Side-chain swaps in a minibinder for acyl carrier protein

The target is acyl carrier protein from Streptomyces.

Target sequence: MTATYEDVYRLIQGTLTDTFQVPAQDVRPDAAISTLELDSLAVAELTVMLSEQLGVAVIEGAVTAETTLAEFAQQIESAATGQDSAGHLENR

Starting binder sequence: SLEREIVRKLRKISPRGAEEVERLFRRGASREEVLRVLYRLLREVKTRKEAEEMIRIIIEFARSMGIELSDEEVLRLFKDALEMIAQ

Here is the predicted structure of the unmutated complex.
């Protein structure tokens, strides 16, 4: 399964609007996640939900106060393509 | 009060855990002791919704102790709780 950047971004957008009730006008690629009034648990929920839907390991540290929605989508898309196994199991 | 609110929220998740925490408050147990029980209860929740509510309780109580959990610490608590539920 290979998610494109656009697939990941749409998933983020839908999750933010449907689950976290962020106004659609605030969901823009250049918006920092910190500006969306999400507390730390909401960010954790978002991260886990996206990881589950895309079949990737949860990437700790993927979201900082300055991370934009576009950057978040890019990080998750990279993990989904399998080139960044930063979740780190040591079975290598 | 914070203590009454914590116990009230806990009753919706774990009635026995709420009784345990209520007894700790009545005995004047340290906040560190109460926090340890809250972390244990988090590992015992059965649903994602319960994990979310339990983490909100932990954040609130830790904040009363002057502890601000980071985004990464909250993610780790949530991830670990979901892994326990899946077992």
């Amino acid at each position: 399964m290979t998610a494109t950047y656009e697939d990941v971004y749409r998933l983020i957008q839908g999750t933010l609007t449907d689950t976290f009730q962020v106004p659609a006008q605030d969901v823009r690629p250049d918006a920092a996640i910190s500006t969306l009034e999400l507390d730390s648990l909401a960010v954790a929920e978002l991260t886990v939900m996206l990881s589950e839907q895309l079949g990737v390991a949860v990437i700790e540290g993927a979201v900082t106060a300055e991370t934009t929605l576009a950057e978040f989508a890019q990080q998750i898309e990279s993990a989904a393509t399998g080139q960044d196994s930063a979740g780190h199991l040591e079975n290598r | 009060s914070l203590e009454r609110e914590i116990v009230r929220k806990l009753r919706k998740i774990s009635p026995r855990g709420a009784e345990e925490v209520e007894r700790l408050f009545r005995r004047g147990a340290s906040r560190e002791e109460v926090l340890r029980v809250l972390y244990r209860l988090l590992r015992e929740v059965k649903t994602r919704k319960e994990a979310e509510e339990m983490i909100r309780i932990i954040i609130e109580f830790a904040r009363s102790m002057g502890i601000e959990l980071s985004d990464e610490e909250v993610l780790r608590l949530f991830k670990d709780a979901l892994e326990m539920i899946a077992q």

All structures and binding effects described here are computed predictions rather than measurements.

Problem: With the starting design as the baseline, what does E52Y do in the binder's helix 4?

Solution: It is expected to hurt. Binder E52 lies against the similarly charged target E45. Tyrosine removes that repulsion and touches target L41 as well as E45, while binder D71 gains a hydrogen bond to target S40. These contacts look favorable and do not explain the loss, though the ring may be too bulky here.

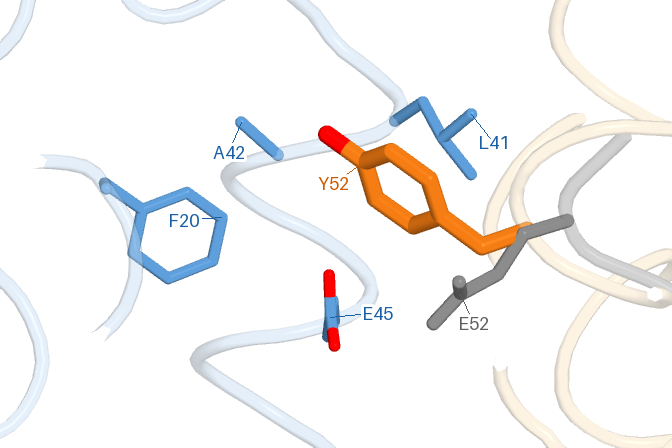
E52Y is shown with the old side chain in gray, the new one in orange, and target F20, L41, A42 and E45 in blue. Dashes in these pictures mark polar contacts in a single prediction; the discussion ignores those that don't recur across predictions.

Problem: How does V74H, in helix 5, compare with the baseline?

Solution: It is predicted to bind far more weakly. Valine rests against target S40 and L41, whereas the histidine variant cannot be placed reliably on the target. A larger, polar ring probably fits poorly in a space suited to a compact hydrocarbon.

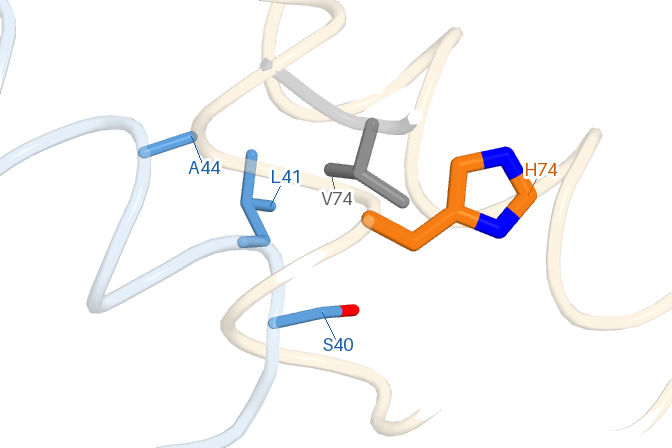
V74H is laid onto the earlier design's pose beside target S40, L41 and A44.

Problem: What happens when R56F/L75Y adds aromatic rings to helices 4 and 5?

Solution: Predicted binding diminishes sharply. In the baseline, binder R56 touches target L41, and binder L75 nestles among target A44, T47, V58 and E60. The variant has no dependable modelled arrangement. Tyrosine may crowd the leucine site, but either swap could be responsible.

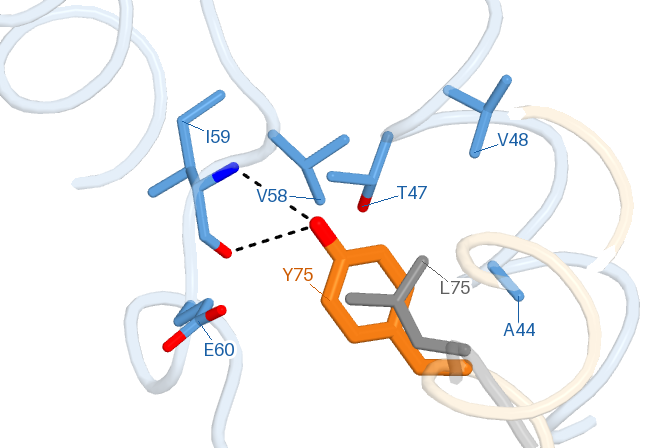
L75Y appears with target A44, T47, V48, V58, I59 and E60.

Problem: What about L75N alone?

Solution: This swap is expected to hurt greatly, and it leaves the binder's position uncertain. Asparagine is shorter than leucine and ends in an amide that needs hydrogen-bond partners. The largely nonpolar surface around target A44 and V58 probably offers little in return for burying it.

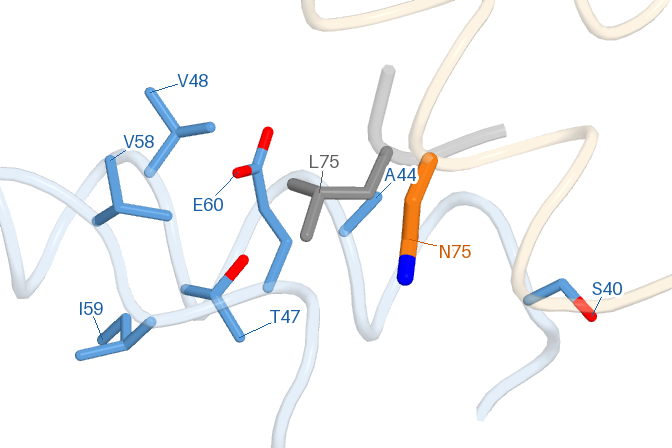
L75N is drawn amid target residues including A44, T47, V58 and E60.

Problem: How does I55T/L82F fare, with one swap in helix 4 and the other in helix 5?

Solution: The pair is predicted to bind much more weakly. Threonine still meets target L41, and phenylalanine keeps leucine's contact with target V48 while reaching target E52. The contacts alone do not account for the drop. A smaller, polar threonine may cover L41 poorly, or the ring may fit awkwardly; this step cannot separate the two.

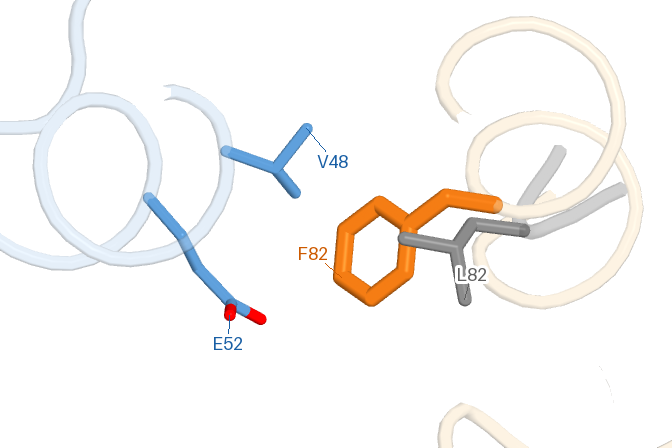
L82F is shown next to target V48 and E52.

Problem: Does D71L, early in helix 5, change the picture?

Solution: Predicted binding is about the same, so the starting design remains the baseline. Aspartate touches target S40, and leucine extends that to target V43, V63 and T64. Touching more of the target does not necessarily mean a better fit.

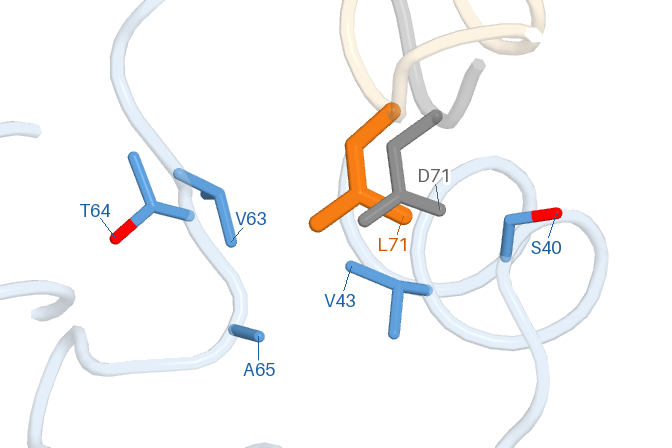
D71L appears with target S40, V43, V63, T64 and A65.

Problem: What follows from L2M/K79L, in helices 1 and 5?

Solution: The pair is predicted to boost binding, and both swaps enter the baseline. Binder position 2 has no lasting target contact before or after. At position 79, leucine keeps lysine's contact with target V58 and adds target E60, which also gains a salt bridge from binder R76. A nonpolar neighbor for V58 is a plausible reason, though neither swap is tested alone.

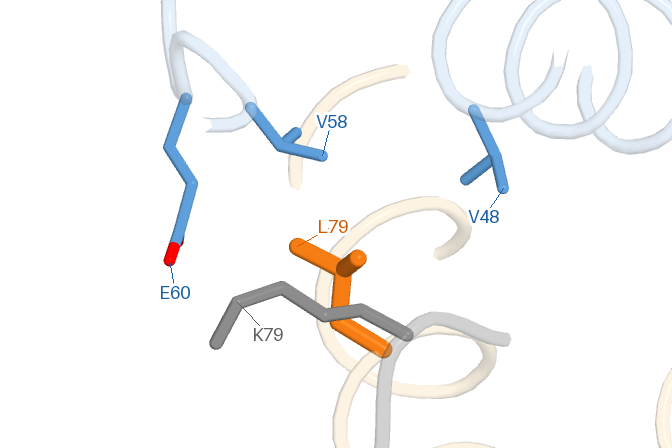
K79L is drawn beside target V48, V58 and E60.

Problem: V74I adds a single carbon to this baseline. What is the effect?

Solution: It is expected to hurt. Isoleucine meets target S40 and L41 just as valine does, but binder D71 loses target S40 and binder L75 loses target T47. The extra bulk may nudge helix 5 out of place, outweighing a new salt bridge from binder R56 to target D39.

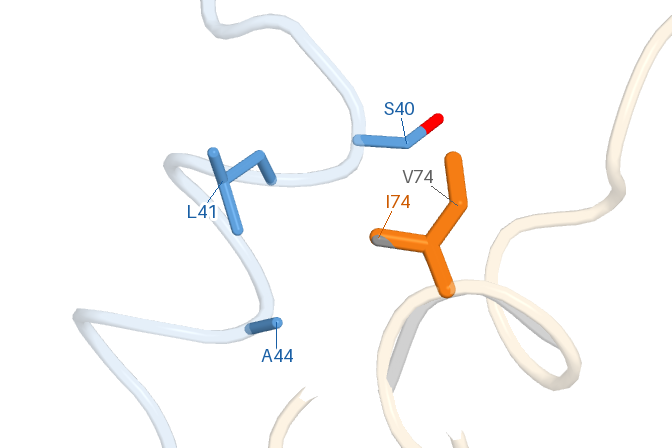
V74I is shown with target S40, L41 and A44.

Problem: How does the binder respond to I59M/D71Q/F78Y across helices 4 and 5?

Solution: It is predicted to bind more tightly, and all three swaps carry forward. Binder I59 only grazes target S40, and methionine brushes target L41 too. Glutamine at 71 drops a negative charge and adds target V43 to its contact with S40. Tyrosine at 78 covers target A44, E45 and V48, as phenylalanine does. Shedding charge may suit this acidic target, but the credit belongs to the group.

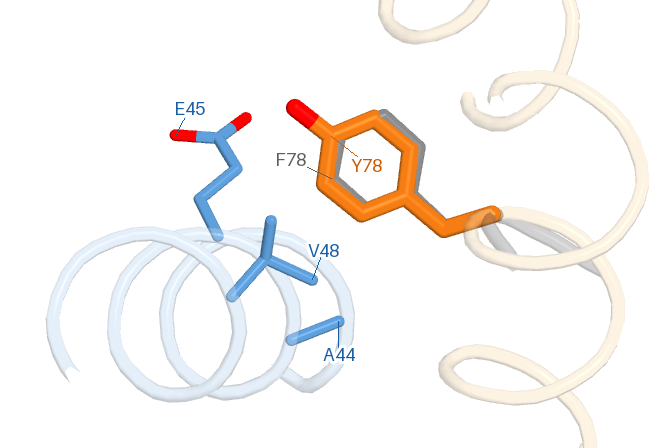
F78Y appears alongside target A44, E45 and V48.

Problem: What does a positive charge do when Q71K brings it to helix 5?

Solution: It is predicted to diminish binding. Lysine keeps glutamine's contacts with target S40 and V43 but forms no salt bridge, and the one between binder R76 and target E60 disappears. That loss may be the cost. An acidic target does not automatically reward added positive charge.

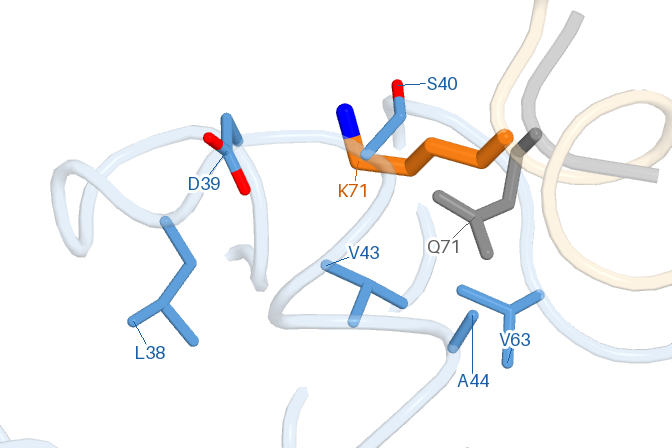
Q71K is drawn with target residues including D39, S40 and V43.

Problem: And what of Q71E/R76K, on the same helix?

Solution: This pair is expected to hurt. Glutamate retains target S40 but lets go of V43. Lysine at 76, though still positive, fails to keep arginine's bridge to target E60, and binder R56 loses a bridge it makes to target E45 in the baseline. Added negative charge and lysine's shorter reach could both contribute.

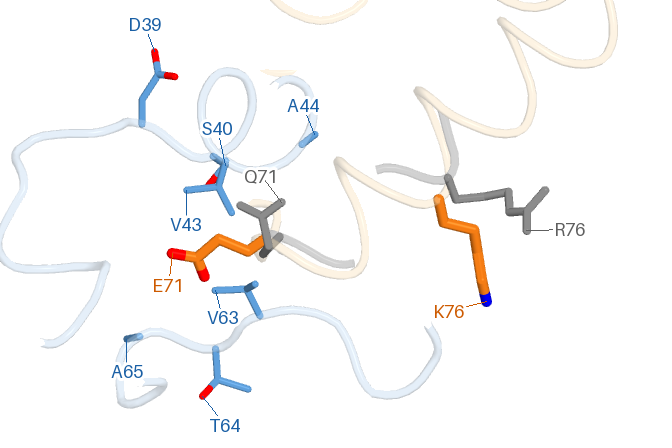
Q71E/R76K is shown with target residues including D39, S40, V43 and V63.

Problem: Does A62Y, in helix 4, make a difference?

Solution: Expected binding is essentially unchanged, and the swap is not kept. Neither side chain makes steady contact with the target. Elsewhere, binder R56 gains a salt bridge to target D39 and binder L75 loses target T47, with no evident net effect.

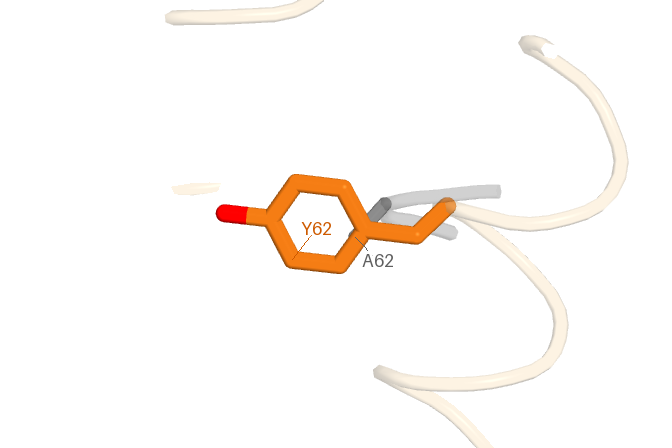
A62Y is shown with no target residue near enough to draw.

Problem: What comes of V74L/L75E/L82F along helix 5?

Solution: Predicted binding is far weaker, and no trustworthy placement emerges. In the baseline, binder V74 meets target S40 and L41, binder L82 meets target V48, and binder L75 lies among target A44, T47, V58 and E60. Glutamate on that mostly nonpolar patch, near another acid, is a likely liability, although the two enlarged side chains may also matter.

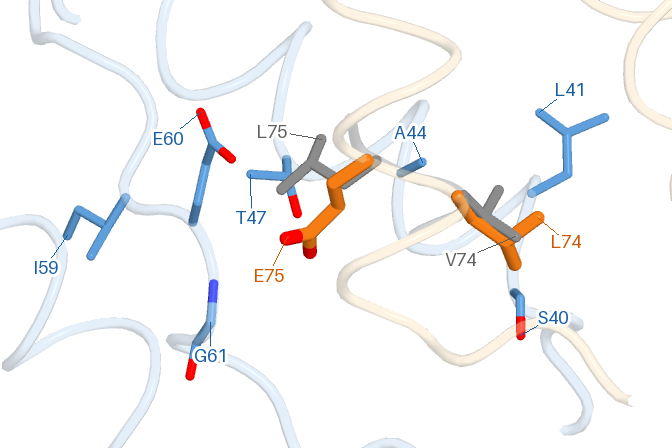
L75E and V74L are laid onto the earlier design's pose near target S40, L41, A44, T47 and E60.

Problem: I55V/L75V shortens two side chains while keeping them nonpolar. How does it fare?

Solution: It is predicted to diminish binding. Valine at 55 still touches target L41, but valine at 75 keeps only target A44 and E60, giving up T47 and V58. Binder V74 also loses target L41, and binder L82 loses target V48. The shorter pair seems to leave the interface underfilled.

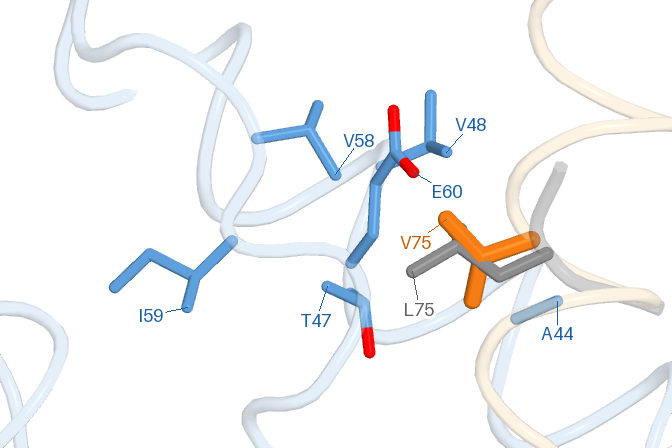
L75V appears among target A44, T47, V48, V58, I59 and E60.

Problem: What does I55Y/R56Q do at neighboring positions in helix 4?

Solution: It is expected to hurt severely. Both original residues lean on target L41, and the arginine also pairs with target E45. The variant's placement is too uncertain to assign new contacts. Glutamine cannot supply that charge pairing, and tyrosine may be too large beside L41.

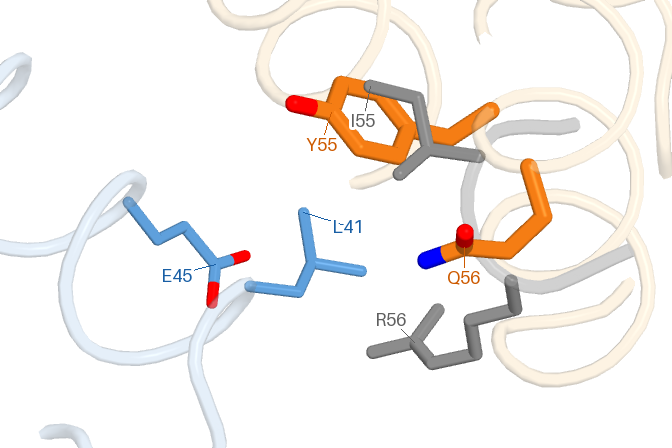
I55Y/R56Q is drawn with target L41 and E45.

Problem: Suppose the combination is I55Y/L75N instead. What then?

Solution: The variant is predicted to bind much more weakly, with no reliable bound arrangement. It alters both the isoleucine facing target L41 and the leucine facing target A44 and V58. Since L75N alone is very damaging in the starting design, this step says little about tyrosine at 55.

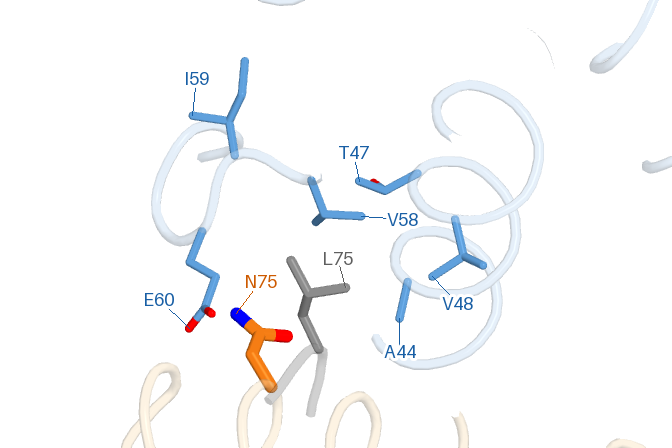
L75N is laid onto the earlier design's pose with target residues including A44, T47 and V58.

Problem: Back in helix 4, what is the effect of E52A?

Solution: It is expected to help, and it joins the baseline. Alanine removes the negative charge beside target E45 and touches target L41 instead. Binder Y78 also reaches L41, and binder R56 moves its salt bridge from target E45 to D39, while binder L75 and L82 lose target T47 and V48, respectively. Tyrosine removes the same charge yet is predicted to hurt, so the benefit probably depends on small size as well.

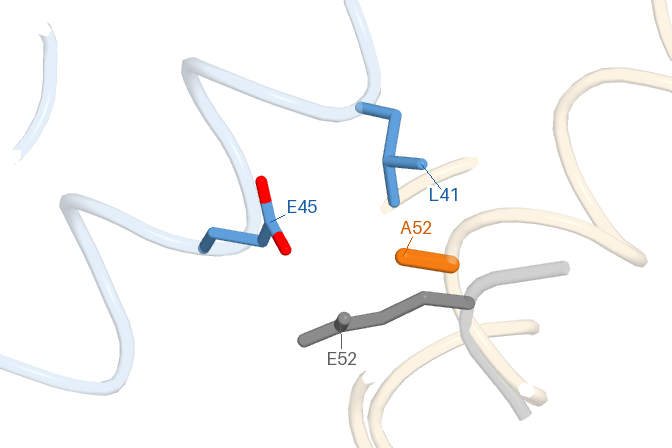
E52A is shown beside target L41 and E45.

Problem: How does V74L/R76V/Y78F, all in helix 5, compare with this baseline?

Solution: It is predicted to diminish binding greatly and is set aside. Leucine at 74 still meets target S40 and L41, but valine at 76 cannot bridge to target E60. Phenylalanine at 78 keeps target L41, E45 and V48 while losing A44. Binder A52 also parts from target L41, and binder Q71 loses a hydrogen bond to the backbone of target S40. Crowding at 74 and the missing bridge are plausible causes, though neither is isolated.

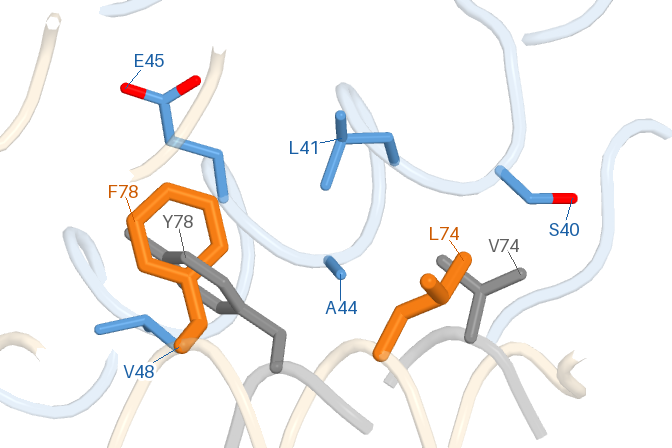
Y78F and V74L appear with target S40, L41, A44, E45 and V48.

The best design overall carries L2M/E52A/I59M/D71Q/F78Y/K79L. Its interface is modelled with confidence, and it is predicted to bind far more tightly than the starting design.

Final binder sequence: SMEREIVRKLRKISPRGAEEVERLFRRGASREEVLRVLYRLLREVKTRKEAAEMIRIIMEFARSMGIELSQEEVLRLYLDALEMIAQ

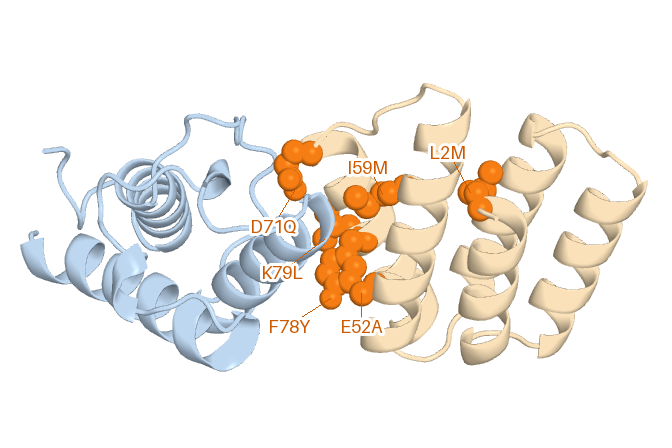
The whole final complex is shown with the target in pale blue, the binder in pale orange, and side chains that differ from the start as orange spheres.

What, then, does this target want from a binder? The predictions favor a closely fitted, mostly nonpolar face on helices 4 and 5. Binder I55 and V74 cover target L41, binder L75 spans target A44 and V58, and an aromatic ring at 78 lies across target L41, A44, E45 and V48. Single swaps give the clearest support to valine at 74, leucine at 75 and a small, uncharged residue at 52. Binder Q71, Y78 and L79 are favored as members of combined swaps.

Around that core, the predictions favor arginines with definite acidic partners: binder R48 with target E52, binder R56 with target D39, and binder R76 with target E60. They disfavor extra bulk at 74, a polar side chain at 75, glutamate or tyrosine at binder position 52, and lysine in place of glutamine at 71. Replacing binder I55, R56, R76 or L82 also looks risky, although each is changed only alongside other swaps.